The target is the ANTAR domain-containing protein from unclassified Streptomyces; the sequence used may be one domain of it.

Target sequence: MPSEGAGQRGAGRRRAQVSVGTDDGSRQAAASRAAVERAANVIVGVGRCTAAEARDILRRISLATDIKPFHVAQLVVEWGRTGSLCADVRHELERQLLRHTGAHEAI

Starting binder, a 70-residue minibinder and the first parent: MEEYIEKLKKLLEAGDLEGFLKVLNEAYNALYEEFKSKGKPSDEDRAEKKKYRDEFQDMLDELIEKQANQ

Structure prediction before any mutation:
């Protein structure tokens, strides 16, 4: 029987900290994750890649543009609705998709 | 750029995420075109671009937090 052996010694205390302030943080985090998932789906559709690859592309766009990943995601989702994407993000998205598609075509 | 900041502030106050993102996309594109048209950027140009980018990001963070708290 394998066990972690990482049992805690403070067993006399109620774990009330779990519920304090977590709703607000959880809603913001959930909204951010939802935006990333929607943006990834847009990229999967145009790039014919996996969701994991699409999330990596979003991260790389963020690094290249200095725009936070969740904000890049919001802009990509908006592009899916409107067809408009600011040139900085669009150019990097296109570069990343070309790099990725080129690697897959070797198959 | 200041006219985009004013538009974005009004949309932030209204809590209008969809409208904010439309104007934000226009603002980022205008910022790109403004500094592209200048040719070789100076240190001051890079700092100004960063200032606006940071301000845009701060406002969107505030709006997302506002939506999450509703």
């Amino acid at each position: 029987m394998p066990s972690e052996g990482a049992g805690q010694r403070g067993a006399g205390r109620r774990r009330a900290q779990v519920s304090v302030g977590t709703d607000d943080g959880s809603r913001q985090a959930a909204a951010s994750r939802a935006a990333v998932e929607r943006a990834a789906n847009v990229i999967v559709g145009v790039g014919r890649c996996t969701a994991a690859e699409a999330r990596d592309i979003l991260r790389r766009i963020s690094l290249a543009t200095d725009i936070k990943p969740f904000h890049v995601a919001q802009l990509v989702v908006e592009w899916g609705r409107t067809g408009s994407l600011c040139a900085d993000v669009r150019h990097e998205l296109e570069r990343q998709l070309l790099r990725h598609t080129g690697a897959h075509e070797a198959i | 750029m200041e006219e985009y900041i004013e538009k974005l502030k009004k949309l932030l106050e209204a809590g209008d995420l969809e409208g904010f993102l439309k104007v934000l996309n226009e603002a980022y594109n205008a910022l790109y075109e403004e500094f592209k048209s200048k040719g070789k950027p100076s240190d001051e140009d890079r700092a100004e671009k960063k200032k606006y980018r940071d301000e845009f990001q701060d406002m969107l963070d505030e709006l997302i937090e506002k939506q999450a708290n509703q």

All structures, contacts and changes in binding described here are computed from models and interface scores; none is measured by experiment.

## N25E and L60W

Here the edits N25->E and L60->W are predicted to lower binding by a large margin. In the parent, binder N25, on helix 2, hydrogen-bonds through its side chain to the backbone of target S84 and C86 and rests against L85. E25 keeps a hydrogen bond to S84 but loses the one to C86 and the contact with L85. On helix 3, L60 touches target H71, and W60 widens that contact to Q74 and L75. Elsewhere, binder E18 loses its salt bridge with target R81. A likely reason for the drop is that a negative charge suits the S84-C86 loop less well than a neutral amide. The parent is unchanged.

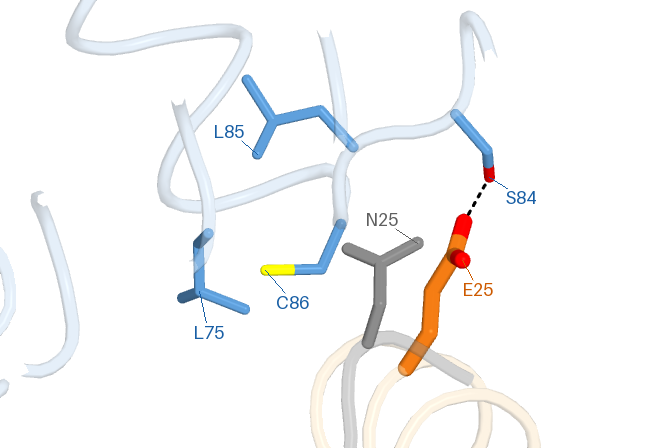
Close-up of the N25->E edit, with the old side chain in gray, the new one in orange and target residues L75, S84, L85 and C86 in blue. The close-ups each come from a single predicted structure, whose polar contacts are dashed; the discussion ignores those that don't recur across predictions.

## K49G and Q57F

In the variant with K49->G and Q57->F, the binder's hold on the target is predicted to be much weaker. Both positions are on helix 3. In the parent, binder K49 forms a salt bridge with target D88, while the side chain of Q57 hydrogen-bonds to the backbone of D66 and K68 and lies against I67 and H71. The model does not place the edited residues reliably, so their new contacts are unknown. The chemistry still offers an inference: glycine has no charge to pair with D88, and phenylalanine cannot replace the hydrogen bonds of glutamine. Neither edit is kept.

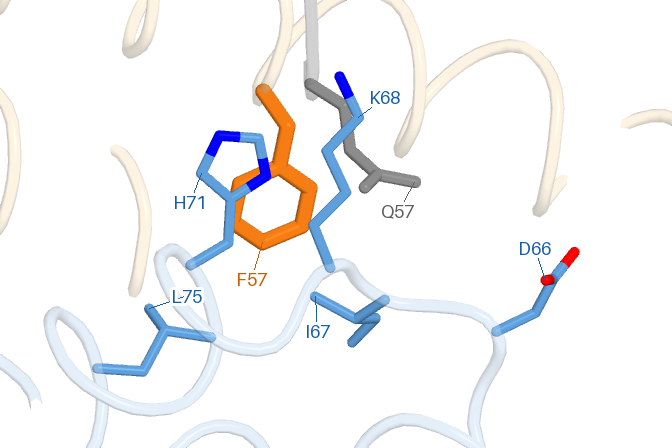
Close-up of the Q57->F edit near target residues D66, I67, K68, H71 and L75.

## Y32I and D61E

Computed for Y32->I with D61->E: much weaker binding to the target. Binder Y32, on helix 2, lies against target A87, D88 and H91 and hydrogen-bonds to H91. Binder D61, on helix 3, has a salt bridge with K68 and a hydrogen bond to H71. D61->E keeps the negative charge on a longer side chain, whereas Y32->I removes both an aromatic ring and a hydroxyl. The loss of that polar group, and with it the bond to H91, probably contributes, though the edited residues have no dependable modelled position and the two effects cannot be separated. The parent stays as it was.

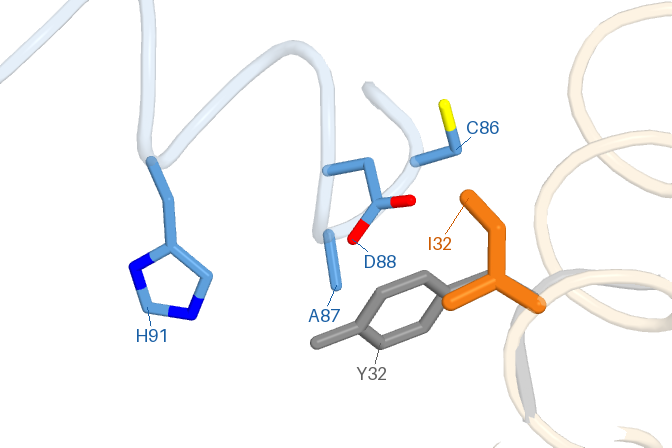
Close-up of the Y32->I edit near target residues C86, A87, D88 and H91.

## L21W, Y32K and A68L

Under L21->W, Y32->K and A68->L together, binding to the target is predicted to be far worse. L21, on binder helix 2, touches target Q74 and E78. Y32 makes the contacts with A87, D88 and H91 already described, and A68, near the end of helix 3, uses its backbone to hydrogen-bond to target R27. The model gives no trustworthy placement for any of the three new side chains. Lysine could in principle pair with D88, but it lacks the aromatic ring of tyrosine, which may matter here. The result cannot be assigned to one edit, and all three are dropped.

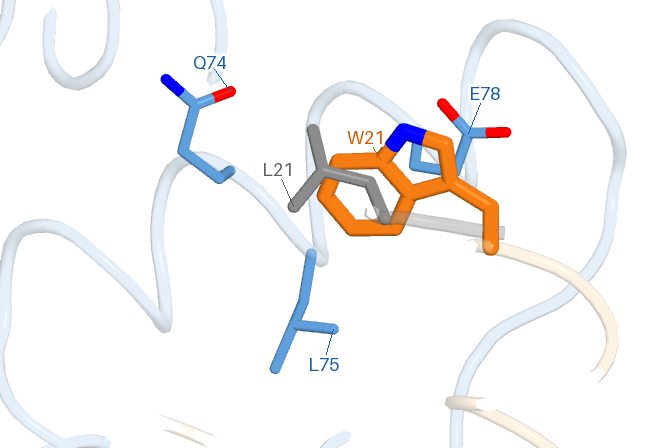
Close-up of the L21->W edit near target residues Q74, L75 and E78.

## L60K, I64V and E65I

Binding of this binder to the target, given L60->K, I64->V and E65->I, is predicted to drop sharply. All three positions are on helix 3. In the parent, L60 rests against target H71, I64 makes only slight contact with H71 and Q74, and E65 grazes Q28. The new side chains are not placed with confidence. One plausible cause is L60->K, which puts a charged group where a hydrophobic one had met H71, but the other two edits may share in the loss. The parent is retained.

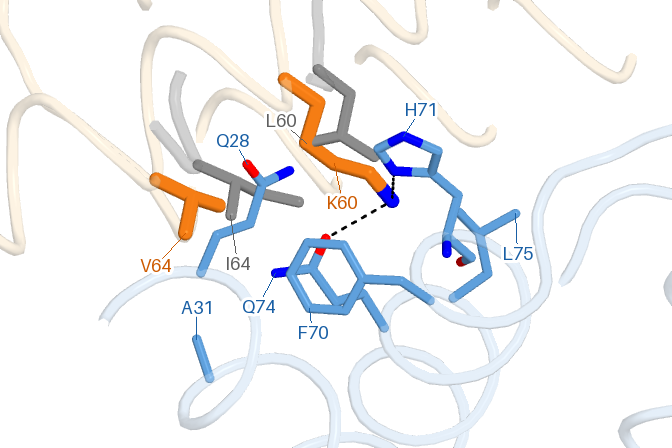
Close-up of the L60->K and I64->V edits near target residues Q28, A31, F70, H71, Q74 and L75.

## Y32R and Q57N

Here Y32->R and Q57->N are predicted to lower binding. R32 keeps the contact with target A87 and the hydrogen bond to H91, and it gains a salt bridge with D88. N57 still touches K68 and H71 and hydrogen-bonds to H71, but it no longer bonds to the backbone of D66 and K68 or touches I67. Asparagine is one carbon shorter than glutamine, so reduced reach may explain the lost backbone bonds. The new salt bridge at position 32 evidently does not make up for the variant's overall loss. The parent keeps Y32 and Q57.

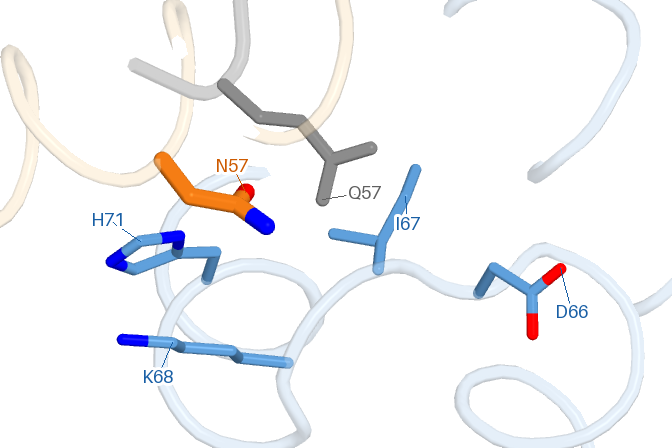
Close-up of the Q57->N edit near target residues D66, I67, K68 and H71.

## L21F, L24V and N29D

In the variant carrying L21->F, L24->V and N29->D, the binder's hold on the target is predicted to be weaker. All three edits are on helix 2. F21 touches target Q74 and E78 just as L21 does, and D29 keeps both the contact with C86 and the hydrogen bond to the backbone of A87. The visible change is at position 24, where leucine rests against L75 and valine hardly reaches it. The smaller size of valine is a reasonable explanation, though D29 also adds a negative charge and could contribute. None of the edits passes into the parent.

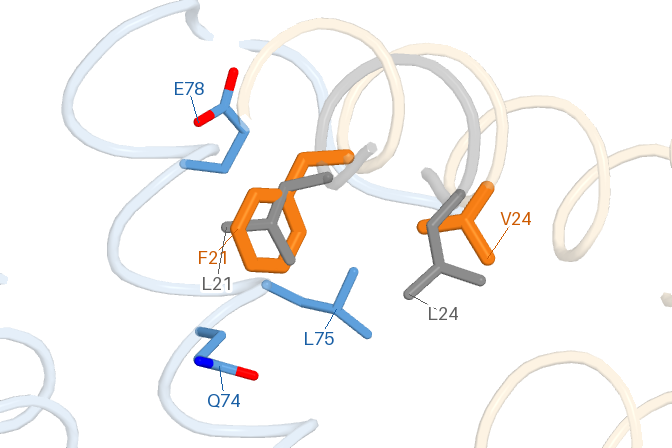
Close-up of the L21->F and L24->V edits near target residues Q74, L75 and E78.

## L21R and N29R

Computed for L21->R and N29->R: much weaker binding to the target. In the parent, L21 lies against target Q74 and E78, while N29 touches C86 and hydrogen-bonds through its side chain to the backbone of A87. An arginine at position 21 might be expected to pair with the acidic E78, so charge alone does not account for the loss. The arginines have no reliable modelled position, and the contacts leave the result unexplained. The parent is not altered.

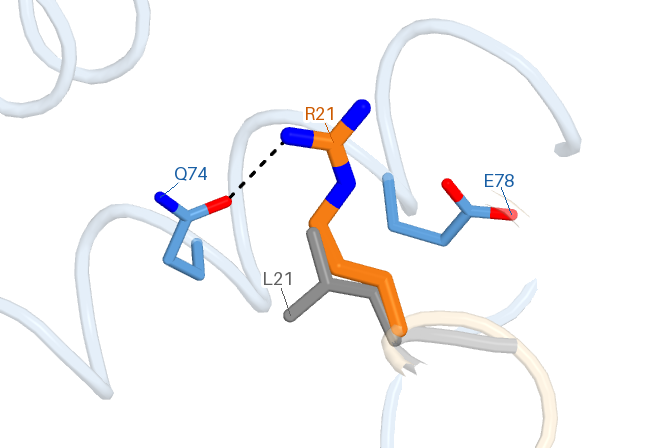
Close-up of the L21->R edit near target residues Q74 and E78.

## L21S, I64M and N69H

Under L21->S, I64->M and N69->H, binding to the target is predicted to be far worse. S21 keeps its contact with target E78 but loses Q74. The two helix 3 edits add contacts: M64 reaches F70, and H69 touches D24 and hydrogen-bonds to it, where N69 had only brushed R27. Serine is smaller and more polar than leucine, so the loss at position 21 may outweigh these gains, although the combination does not prove it. The parent remains in place.

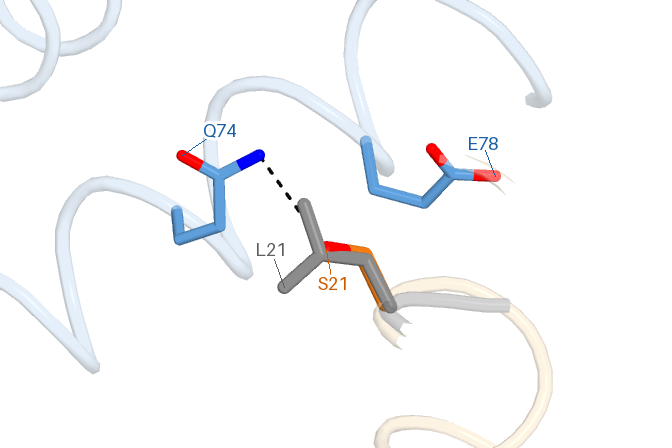
Close-up of the L21->S edit near target residues Q74 and E78.

## N25K, Y32H and I64V

Binding of this binder to the target, given N25->K, Y32->H and I64->V, is predicted to drop sharply. N25 gives up its neutral amide, which bonds to the backbone of target S84 and C86, for a positively charged chain. Y32 gives up its phenol for the smaller ring of histidine, and I64 is trimmed slightly. The model does not settle where the new side chains lie. As with the glutamate tried at position 25, a charge beside the S84-C86 loop may be unfavorable, but the three effects remain entangled. All three edits are set aside.

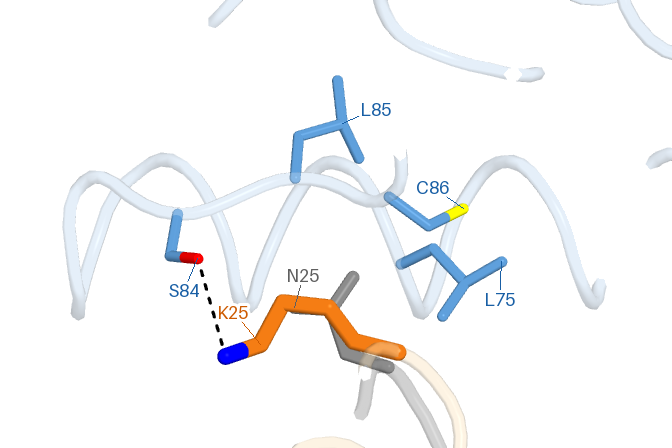
Close-up of the N25->K edit near target residues L75, S84, L85 and C86.

## L24M and E65S

Here L24->M and E65->S are predicted to lower binding. M24, on helix 2, rests against target L75 as L24 does, and S65, on helix 3, grazes Q28 much as E65 does. The listed contacts are therefore the same before and after, and they do not explain the loss. The parent keeps L24 and E65.

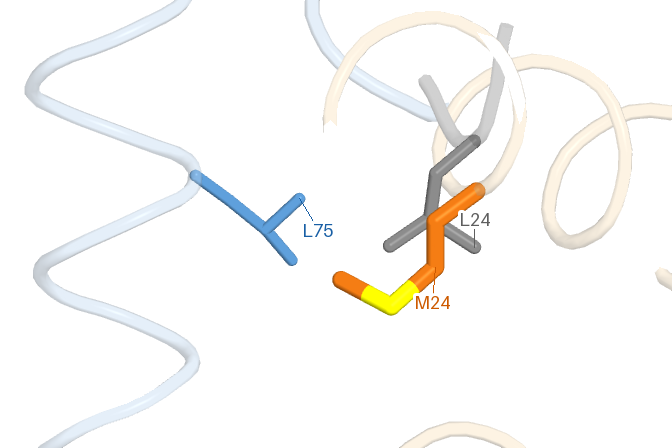
Close-up of the L24->M edit near target residue L75.

## Y28H and L60M

In the variant with Y28->H and L60->M, the binder's hold on the target is predicted to be weaker. Binder Y28, on helix 2, touches target I67, L75 and C86; H28 keeps I67 and C86 but loses L75. On helix 3, M60 retains the contact with H71 and adds Q74. Histidine is smaller and more polar than tyrosine, which may explain the lost contact with the hydrophobic L75. The pairing leaves the separate effect of L60->M open. The parent is as before.

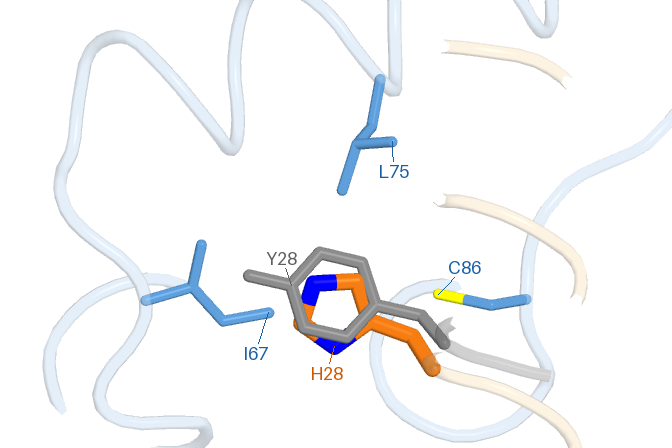
Close-up of the Y28->H edit near target residues I67, L75 and C86.

## L24P and E65D

Computed for L24->P and E65->D: much weaker binding to the target. L24 sits within helix 2 and rests against target L75, while E65 on helix 3 only brushes Q28. E65->D keeps the charge and shortens the side chain. Proline fits poorly inside a helix, so L24->P probably disturbs helix 2, which carries many of the binder's contacts. The edited residues lack a dependable placement, so this remains an inference. Neither edit is adopted.

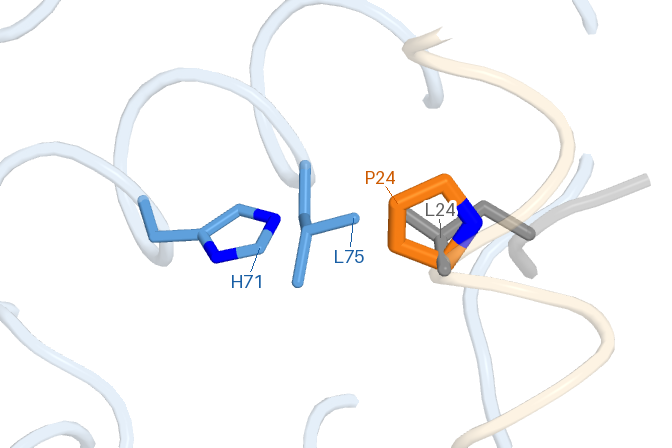
Close-up of the L24->P edit near target residues H71 and L75.

## M59L and A68L

Under M59->L and A68->L, binding to the target is predicted to be better. Position 59, on helix 3, has no steady contact with the target before or after. At position 68, the hydrogen bond from the binder's backbone to target R27 is kept, and the leucine side chain now also lies against Q28 and A31. The larger hydrophobic side chain probably helps by covering more of this helical surface, although M59->L could act indirectly. Both edits are carried forward, and the new parent has L59 and L68.

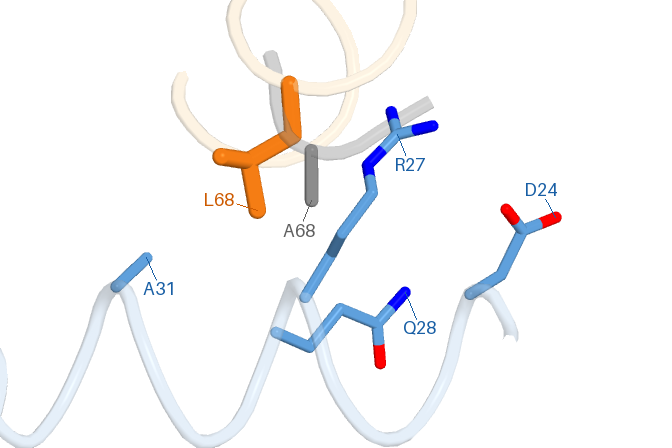
Close-up of the A68->L edit near target residues D24, R27, Q28 and A31.

## N25I and I64L

Binding of this binder to the target, given N25->I and I64->L, is predicted to rise. I25 loses the side-chain hydrogen bonds to the backbone of target S84 and C86, but it touches S84, L85 and C86. L64, on helix 3, keeps its contact with F70 and adds Q74. Binder L24 loses its contact with L75. A hydrophobic side chain may suit the loop around L85 and C86 better than the charged ones tried at position 25, and here it appears to offset the lost hydrogen bonds. Both edits join the parent, which now has I25, L59, L64 and L68.

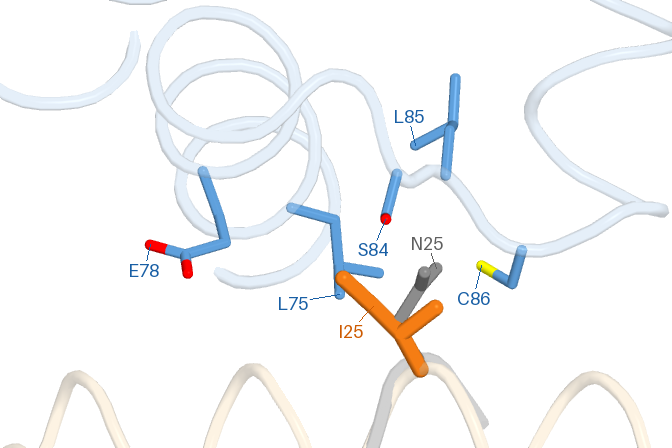
Close-up of the N25->I edit near target residues L75, E78, S84, L85 and C86.

## E18R and L21A

Here E18->R and L21->A are predicted to lower binding by a large margin. Both positions are on helix 2. In the parent, E18 forms a salt bridge with target R81, and L21 touches E78. The new side chains are not placed reliably, but E18->R sets a positive charge near the positive R81, and repulsion there is a likely contributor. L21->A also removes most of a hydrophobic side chain, so the loss cannot be credited to one edit. The parent stands.

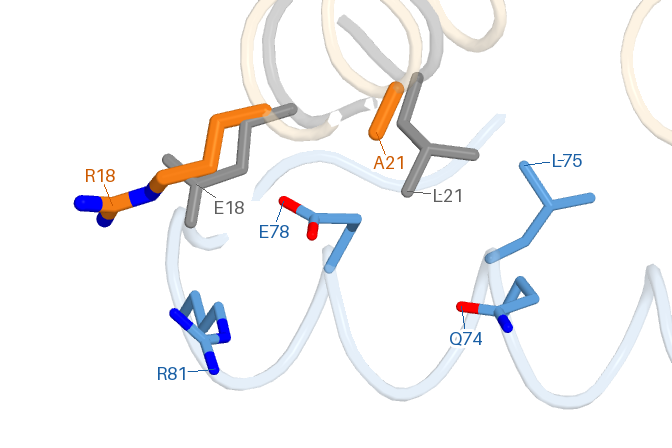
Close-up of the L21->A and E18->R edits near target residues Q74, L75, E78 and R81.

## E6A and L64I

In the variant with E6->A and L64->I, the binder's hold on the target is predicted to be weaker. E6, on helix 1, has no steady target contact, and neither does A6. I64 touches target F70 and Q74, exactly as L64 does. The contacts give no reason for the decline, which may come from either edit. The parent keeps E6 and L64.

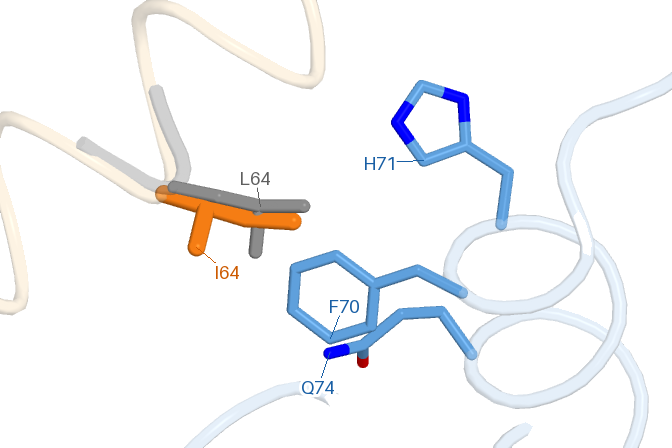
Close-up of the L64->I edit near target residues F70, H71 and Q74.

## L17F, L60M and L63I

Computed for L17->F, L60->M and L63->I: tighter binding to the target. F17, on helix 2, only grazes target Q74, as L17 does, and position 63, on helix 3, has no steady target contact in either form. The clear change is at position 60, where M60 keeps H71 and adds Q74. The longer, flexible methionine may account for that extra contact, but the other two edits could also contribute. All three are carried into the parent.

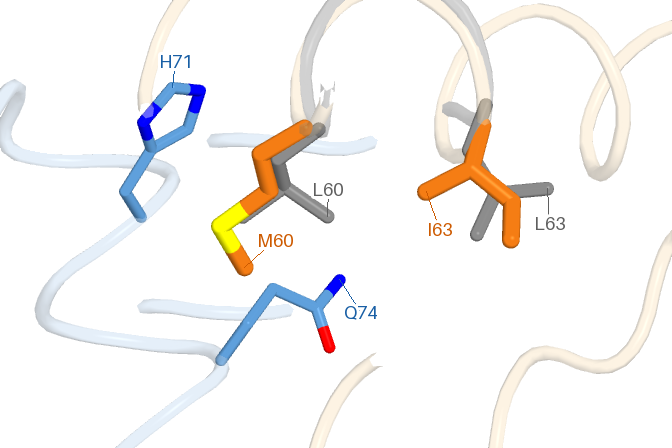
Close-up of the L60->M and L63->I edits near target residues H71 and Q74.

## The best design and what this target wants

The last parent is the best design overall, and its predicted binding is far better than that of the starting binder. It combines L17->F, N25->I, M59->L, L60->M, L63->I, I64->L and A68->L.

Final binder sequence: MEEYIEKLKKLLEAGDFEGFLKVLIEAYNALYEEFKSKGKPSDEDRAEKKKYRDEFQDLMDEILEKQLNQ

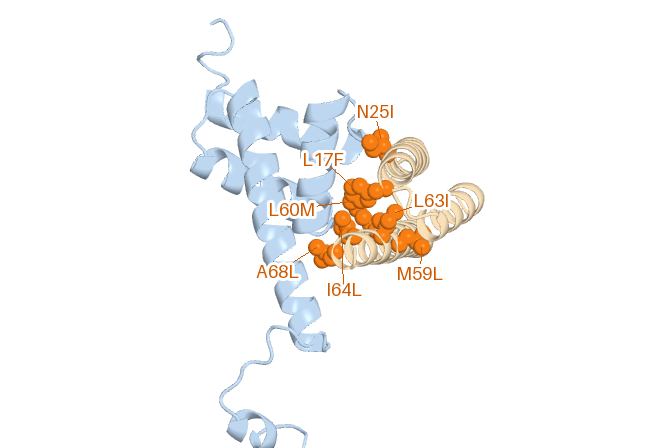
The whole final complex, with the target in pale blue, the binder in pale orange and the side chains that differ from the start shown as orange spheres.

The predictions favor a binder that meets this target with two helices. On helix 2, position 32 favors tyrosine, which contacts A87, D88 and H91; isoleucine, lysine, arginine and histidine all appear only in weaker variants. Position 25 favors a hydrophobic side chain against S84 and C86, and both charged replacements coincide with large losses. Leucine at 21, tyrosine at 28 and asparagine at 29 are best kept, since every variant that changes them is predicted to be weaker. So is leucine at 24, where proline looks especially risky, although its contact with L75 is not essential in the better designs.

On helix 3, Q57 serves the backbone of D66 and K68, and both replacements tried accompany losses. R53 pairs with D66 and D61 with K68; R53 is never edited, and D61 is changed only alongside Y32. Medium-sized hydrophobic side chains are favored at 60, 64 and 68, facing H71, F70, Q74, Q28 and A31. The support is shared, however: methionine at 60 and leucine at 68 each also occur in a weaker variant with other edits.

The main things to avoid are a positive charge at position 18, near R81, and charged side chains at positions 25 and 60. Position 65 remains unsettled: its glutamate lies close to the like-charged D24, yet the isoleucine, serine and aspartate edits all occur in weaker variants. Because nearly every result comes from combined edits, these preferences are best treated as predictions to test one position at a time.